# Refining a minibinder against a bacterial sigma factor

The target was an RNA polymerase sigma factor from an Acidobacteriota bacterium, or possibly one domain of it.

Target sequence: MQIIGDSRQKEFEQLALIHLRALLRAAVRLARDVAIAEDLVQDAMLRAWRHFDRFQPGTNCKAWLFRIMLNCWTTRHQQIRQEAIQFFPEQYAENSDGERRPPTRFTAEEIQNSIDLLNEEYRTVLLLFAVEGFSCKEIAEILGIPIGTVMSRLSRARTMVKTDLSKREARYMKAKARL

Starting design: SPNRPPTPADLEAIRDGMRFINNAPILFNAGLLPKEATARIIKDYLKDIDNIKVLEEIFEEVKEQVEEMDNPKLAKKQLKILDKVEKELIEELQ

Predicted structure:
């Protein structure tokens, strides 16, 4: 571990720690588990501290931190991939909450479930674009993939979510027609 | 009372609200939902919250996240939606 002087430590705190909430928010969406997300962010911040002398001043620190965190995430899941790569089986919410009827369109829960059905690579691109607002060029740099791959993954993610939500609407309309 | 101090149940509602409120804006930002549907989904999710301070805290946190986006034009569009929904929810409690 390199010893960093007092002014360098303050620079890291000022540039990097302001993004902690954004990193944690994204980690929760990636891991879908708060404890795993907190551990991931902690590991990412320790790595960022260790390599802070490699950060180019005047460049996008948030993107640099996201690249570190996503590298940590990828490394953790290259060993054993039981839950992270395949499309999860569709699962319809049991209507045990009772009072809330399916709306005229979609509930927030139905949207979350549709996003959760995406494979990690598609979900990651969608979240970086739609939640964090990174451009496709920035996403390509963060993930270390060609921009064309980013654009195709984003297009596929949109199509998969649209298809899933259309299926949910069709089942609602079929059930309503039987009344 | 809508002005009561938050209870432990209210604090859990804040955590859940912050988790789910952004899902409709994700689809709006991806071009899959129009503005009106986005607003309706957010409002429907939060309509059962009857504490003004809880609503204000949820919207403050979510707006802060939106302001951190690397896309100012898209952030501005989302903030308008969030402001409208927040005003409507609070007015219904007063």
């Amino acid at each position: 571990m390199q010893i960093i002087g007092d002014s360098r430590q303050k620079e890291f705190e000022q540039l990097a720690l302001i993004h902690l909430r954004a990193l944690l928010r994204a980690a929760v969406r990636l891991a879908r588990d708060v404890a795993i997300a907190e551990d991931l962010v902690q590991d990412a911040m320790l790595r960022a501290w260790r390599h802070f002398d490699r950060f180019q001043p005047g460049t996008n620190c948030k993107a640099w931190l996201f690249r570190i965190m996503l590298n940590c995430w990828t490394t953790r899941h290259q060993q054993i991939r039981q839950e992270a790569i395949q499309f999860f089986p569709e699962q319809y919410a049991e209507n045990s909450d009772g009072e809330r009827r399916p709306p005229t369109r979609f509930t927030a829960e139905e949207i979350q479930n549709s996003i959760d059905l995406l494979n990690e690579e598609y979900r990651t691109v969608l979240l970086l674009f739609a939640v964090e607002g990174f451009s496709c060029k920035e996403i390509a740099e963060i993930l270390g993939i060609p921009i064309g791959t980013v654009m195709s993954r984003l297009s596929r993610a949109r199509t998969m979510v649209k298809t899933d939500l259309s299926k949910r609407e069709a089942r609602y309309m079929k059930a309503k027609a039987r009344l | 009372s809508p002005n009561r101090p938050p209870t432990p149940a209210d604090l859990e509602a804040i955590r859940d609200g912050m988790r789910f409120i952004n899902n409709a804006p994700i689809l709006f930002n991806a071009g899959l939902l129009p503005k009106e549907a986005t607003a309706r989904i957010i409002k429907d999710y939060l309509k059962d919250i009857d504490n003004i301070k809880v609503l204000e805290e949820i919207f403050e946190e979510v707006k802060e996240q939106v302001e951190e986006m690397d896309n100012p034009k898209l952030a501005k569009k989302q903030l308008k939606i969030l402001d409208k929904v927040e005003k409507e929810l609070i007015e219904e409690l007063q």

The starting design was a helical minibinder of 94 residues that the model could not place on the target with confidence. Each step applied one or two replacements to the best design so far and compared the result with it. All structures, and all verdicts on whether binding rose, fell or held, were computed rather than measured.

## Step 1: P34S

Binder P34, a loop proline with no established target contacts, became serine. The replacement was predicted to be harmful and was dropped. The binder's position remained uncertain, so contacts offered no explanation, although serine may have loosened a loop that proline had stiffened.

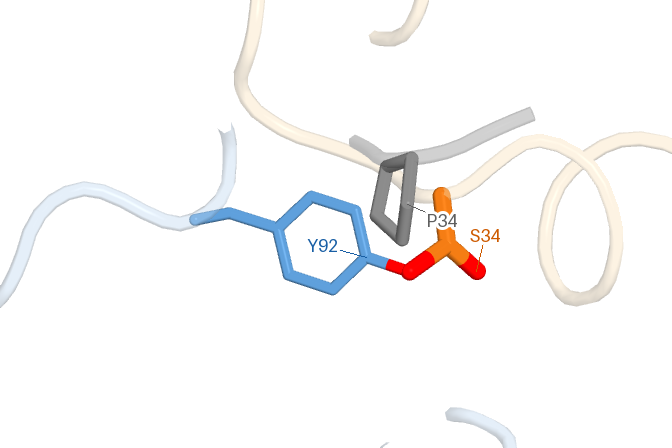
Binder replacement P34S near target Y92, with the old side chain in gray, the new one in orange and target residues in blue. Throughout, dashed lines are the polar contacts of just the one model drawn; the text follows the consensus of the predictions, so the two can differ.

## Step 2: M69L

Leucine replaced binder M69, another loop residue without known partners. The variant was predicted to bind more weakly and was discarded. Leucine is also hydrophobic, though branched and less flexible, but with no reliable placement the cause stayed unclear.

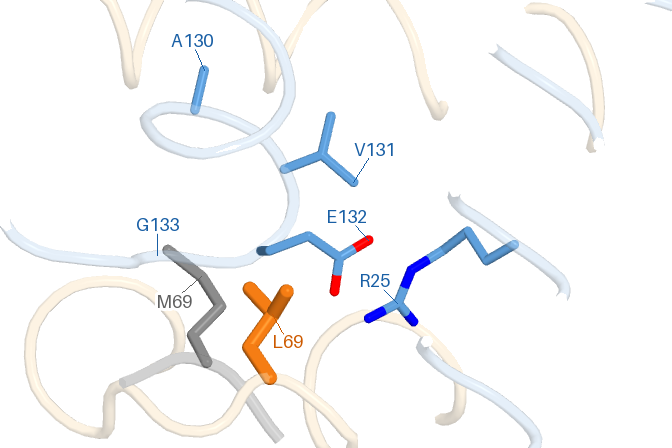
Binder replacement M69L with target R25, A130, V131, E132 and G133.

## Step 3: I41V

Binder I41, in the second helix, had no assignable contacts and was shortened to valine. Predicted binding was about the same, and the starting design was retained. Removing one methyl group left the binder as hard to place as before.

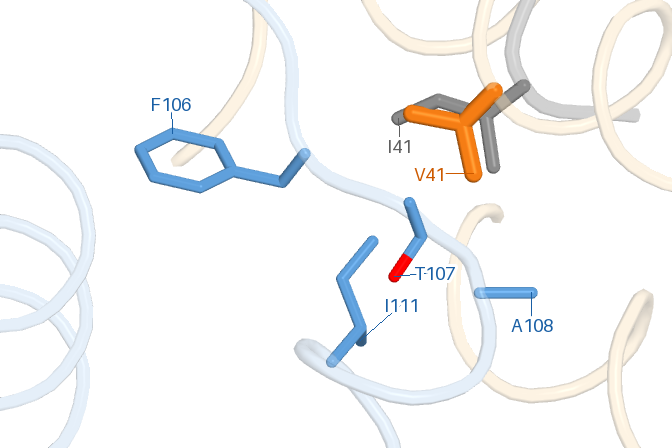
Binder replacement I41V with target F106, T107, A108 and I111.

## Step 4: E12A and N71D

This step removed a negative charge at binder E12 in the first helix and added one at binder N71 in a loop. Neither original residue had dependable contacts. The pair brought a predicted loss and was set aside. No clear binding arrangement emerged, and the two effects could not be separated.

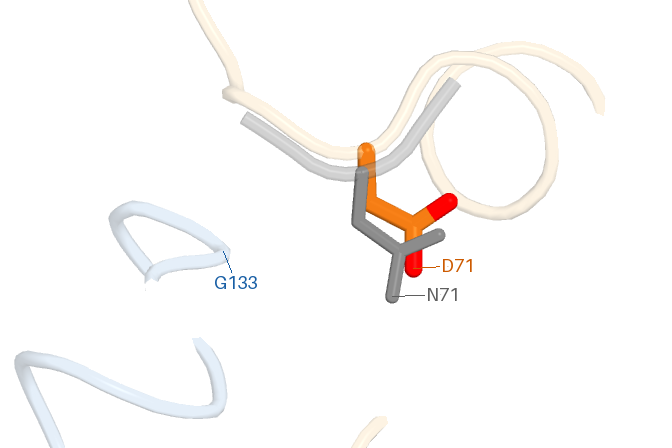
Binder replacement N71D beside target G133.

## Step 5: P25F

Binder P25, a proline within the first helix and without defined partners, became phenylalanine. The result was a large predicted gain, and this variant became the best design so far.

The binder now had a definable position on the target, yet its F25 made no lasting contact there, so the benefit was probably indirect. Proline lacks the backbone NH needed for helical hydrogen bonding, and removing it may have let the helix present neighboring side chains better. The new ring might also have helped the binder's internal packing.

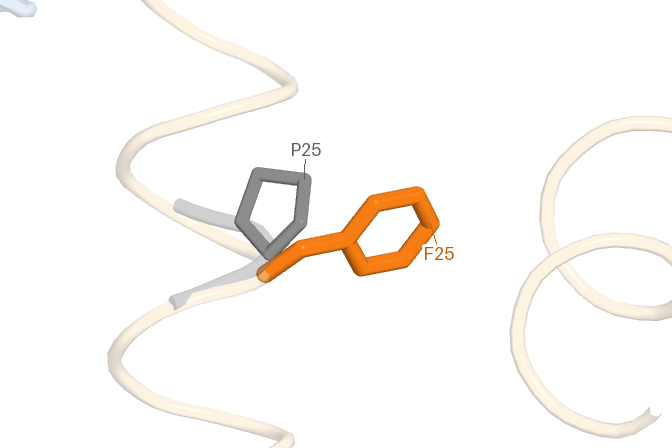
Binder replacement P25F, with no target residue near enough to be drawn.

## Step 6: E68R

Binder E68, in the third helix, formed salt bridges with target R21 and R25. Reversing its charge with arginine was predicted to weaken binding, so glutamate stayed.

R68 lay against target R21, bringing positive charges together. Nearby, binder M69 lost its packing with target E132 and G133, and binder D70 lost a backbone hydrogen bond to E132, while binder N71 gained a bond to the G133 backbone. Trading attraction for repulsion was the likeliest cause of the loss.

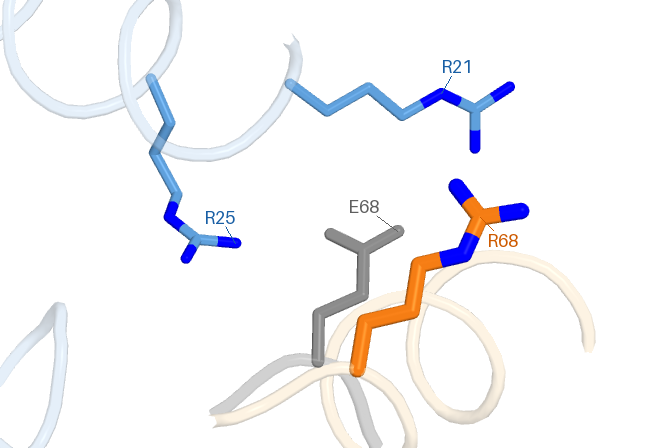
Binder replacement E68R with target R21 and R25.

## Step 7: I26F

Phenylalanine replaced binder I26, which rested on target I115 and V131 from the first helix. By the model, the variant was far less likely to bind, and it was rejected.

The ring kept those partners and also reached target R29, L126, L127 and A130, while binder M69 lost its hold on target E132 and G133. Touching more residues need not mean fitting better: the ring may have crowded a hydrophobic site suited to isoleucine.

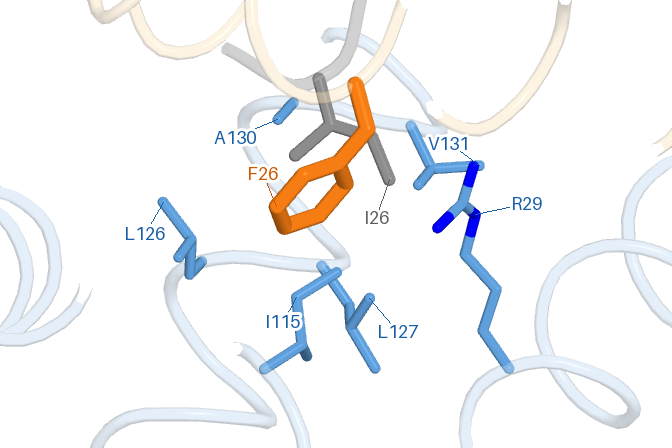
Binder replacement I26F among target R29, I115, L126, L127, A130 and V131.

## Step 8: F20L

Binder F20, in the first helix, lay against target T107 and A108 and was changed to leucine. This was predicted to be harmless but offered no clear advantage, so phenylalanine remained.

L20 touched only A108, suggesting that a smaller hydrophobic group sufficed. Binder M69 again lost its target contacts, which therefore seemed dispensable.

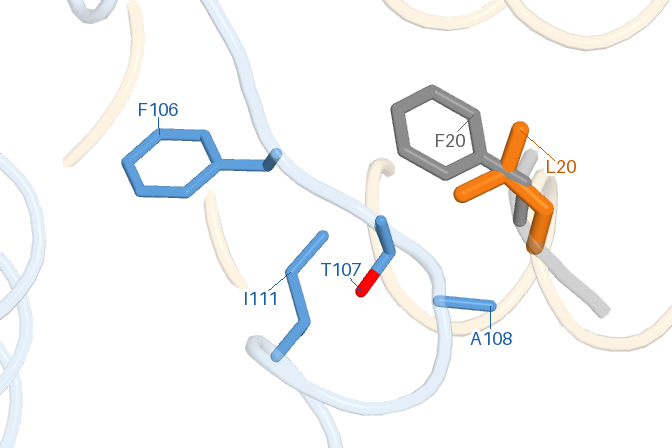
Binder replacement F20L with target F106, T107, A108 and I111.

## Step 9: L27F and N71L

Binder L27, in the first helix, nestled against target I111 and L165, and binder N71 touched target G133 from its loop. They became phenylalanine and leucine, respectively. The combination was predicted to be very harmful and was abandoned.

The model could no longer place the binder reliably. The ring may have been too bulky, or the loop may have needed asparagine, but neither replacement was tested alone.

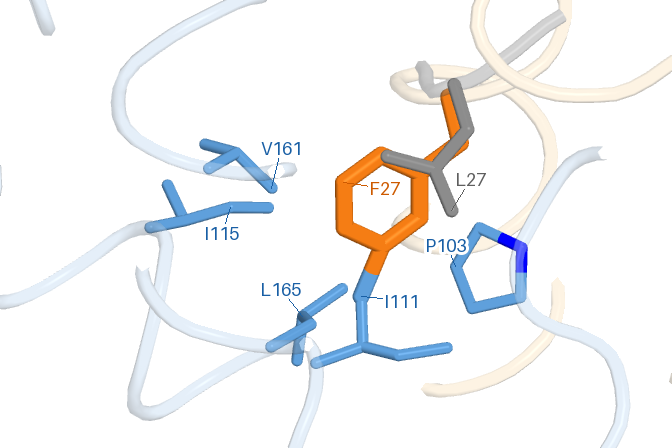
Binder replacement L27F with target P103, I111, I115, V161 and L165.

## Step 10: N23I and A30L

Both replacements added hydrophobic bulk to the first helix. Binder N23 had hydrogen-bonded to target R29 and the A108 backbone while touching I111, and binder A30 had bonded through its backbone to target R158. A large predicted loss followed, and neither replacement was kept.

I23 packed against target A108, I111 and Q112, but its side chain could not form hydrogen bonds. L30 kept the R158 bond and met target L126 and A130, while binder M69 lost its contacts. Lost polar bonds at 23, crowding at 30, or both could have been responsible.

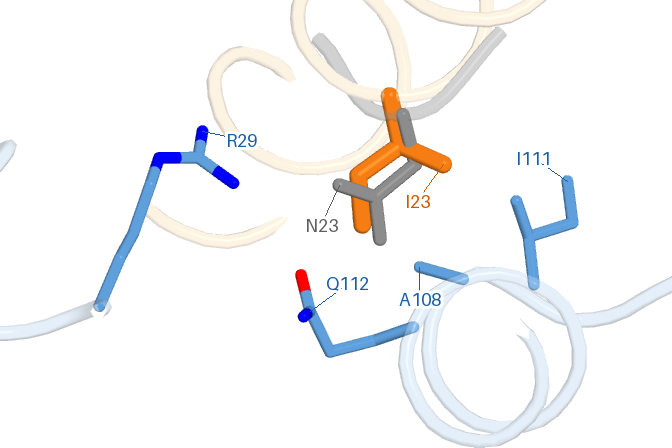
Binder replacement N23I with target R29, A108, I111 and Q112.

## Step 11: R19F

Binder R19, which leaned on target A108 from the first helix, became phenylalanine. The variant was predicted to bind more weakly and was not carried forward.

F19 touched target A108 and Q112, and binder M69 once more lost its packing. These contacts did not readily explain the result, though an uncharged ring may have been a poorer neighbor for the acidic target E109.

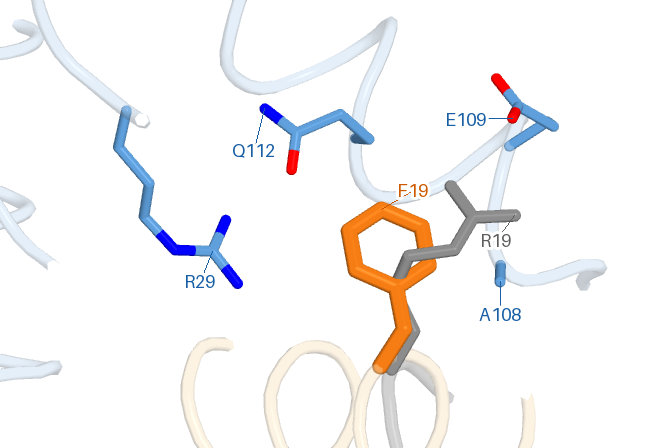
Binder replacement R19F with target R29, A108, E109 and Q112.

## Step 12: I26M

Methionine was tried at binder I26, which sat against target I115 and V131. The model predicted much weaker binding, and isoleucine stayed.

M26 extended to target L126 and A130 as well, and binder M69 slipped away from target E132. Both a rigid ring and a flexible chain had now fared badly here, suggesting that the site preferred isoleucine's compact, branched shape over longer reach.

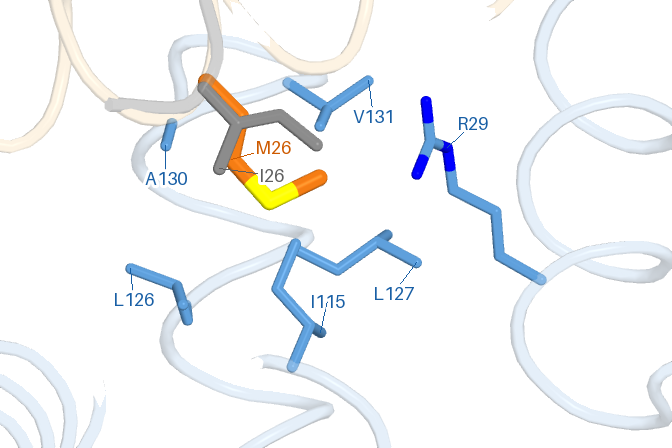
Binder replacement I26M among target R29, I115, L126, L127, A130 and V131.

## Step 13: N23F and E68G

Phenylalanine replaced binder N23, which bonded to target R29 and A108 and touched I111. Glycine replaced binder E68, the partner of target R21 and R25. Together they were predicted to be severely harmful, and both were discarded.

The binder lost its well-defined placement. Polar interactions had been removed at two sites, and glycine can also destabilize a helix, so no single cause could be identified.

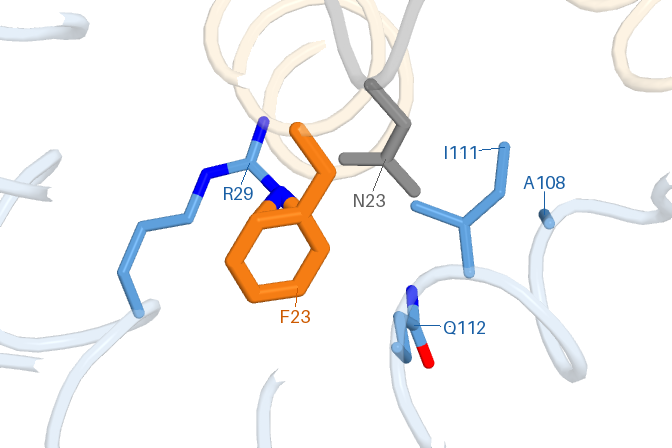
Binder replacement N23F with target R29, A108, I111 and Q112.

## Step 14: D70Q

Binder D70, in a loop, shared a backbone hydrogen bond with target E132 and touched F134, with its negative charge close to target E138. With glutamine there, the design was predicted to bind more tightly and became the best design so far.

Q70 preserved the E132 and F134 contacts, hydrogen-bonded to target N60 and packed against K62, although binder M69 lost its contacts. The neutral, longer side chain probably helped by relieving repulsion and reaching new partners.

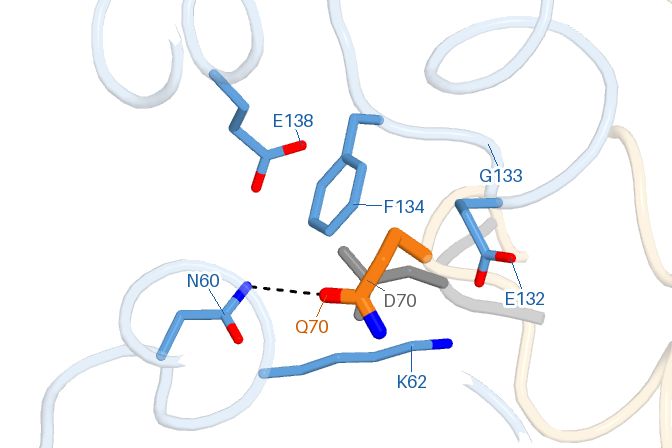
Binder replacement D70Q with target N60, K62, E132, G133, F134 and E138.

## Step 15: A24F and L33Y

Binder A24, in the first helix, only grazed target I111, and binder L33, in a loop, only brushed target P103. They became phenylalanine and tyrosine, respectively. The pair was predicted to be helpful, and both were kept.

F24 settled against target I111, as did binder F20, while Y33 made only faint contact with target F106. Fuller packing around I111 was a plausible reason, but neither replacement could be credited alone.

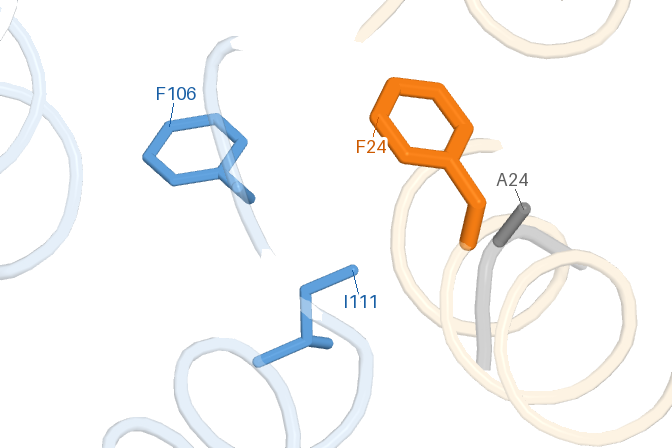
Binder replacement A24F with target F106 and I111.

## The resulting design

The best design overall carried A24F, P25F, L33Y and D70Q. It was predicted to bind far more tightly than the start, with a confidently modelled interface.

Final sequence: SPNRPPTPADLEAIRDGMRFINNFFILFNAGLYPKEATARIIKDYLKDIDNIKVLEEIFEEVKEQVEEMQNPKLAKKQLKILDKVEKELIEELQ

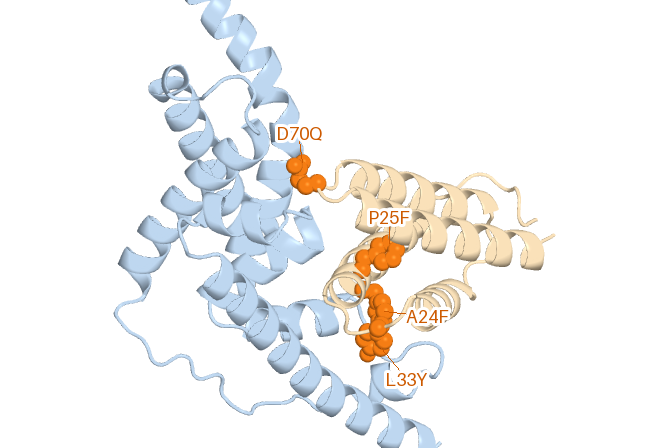
The final complex, with the target in pale blue, the binder in pale orange and side chains that differ from the start as orange spheres.

## What the predictions favored for this target

The predictions favored a first helix with no proline at binder position 25 and with well-fitted hydrophobic side chains facing the target. Binder F20, F24 and L27 gathered around target I111, with leucine also tolerated at 20. Binder I26 met target I115, A130 and V131, and binder L32 lay against target R158, V161 and K162.

Polar contacts framed this patch. Binder R19 paired with target E109 in the final model, binder N23 and N29 bonded to the backbones of target A108 and A130, and the backbone of binder A30 bonded to target R158. At a second patch, the model favored acidic binder E68 facing target R25 and neutral binder Q70 beside target K62 and F134. The backbones of binder Q70 and N71 bonded to those of target E132 and G133.

The predictions argued against longer or bulkier side chains at binder position 26, a ring at 19, a positive charge at 68 and aspartate at 70. Added hydrophobic bulk at 23, 27, 30 and 71 also deserved caution, though it was tried only in pairs of replacements. Overall, matching shape and charge appeared to matter more than touching additional target residues.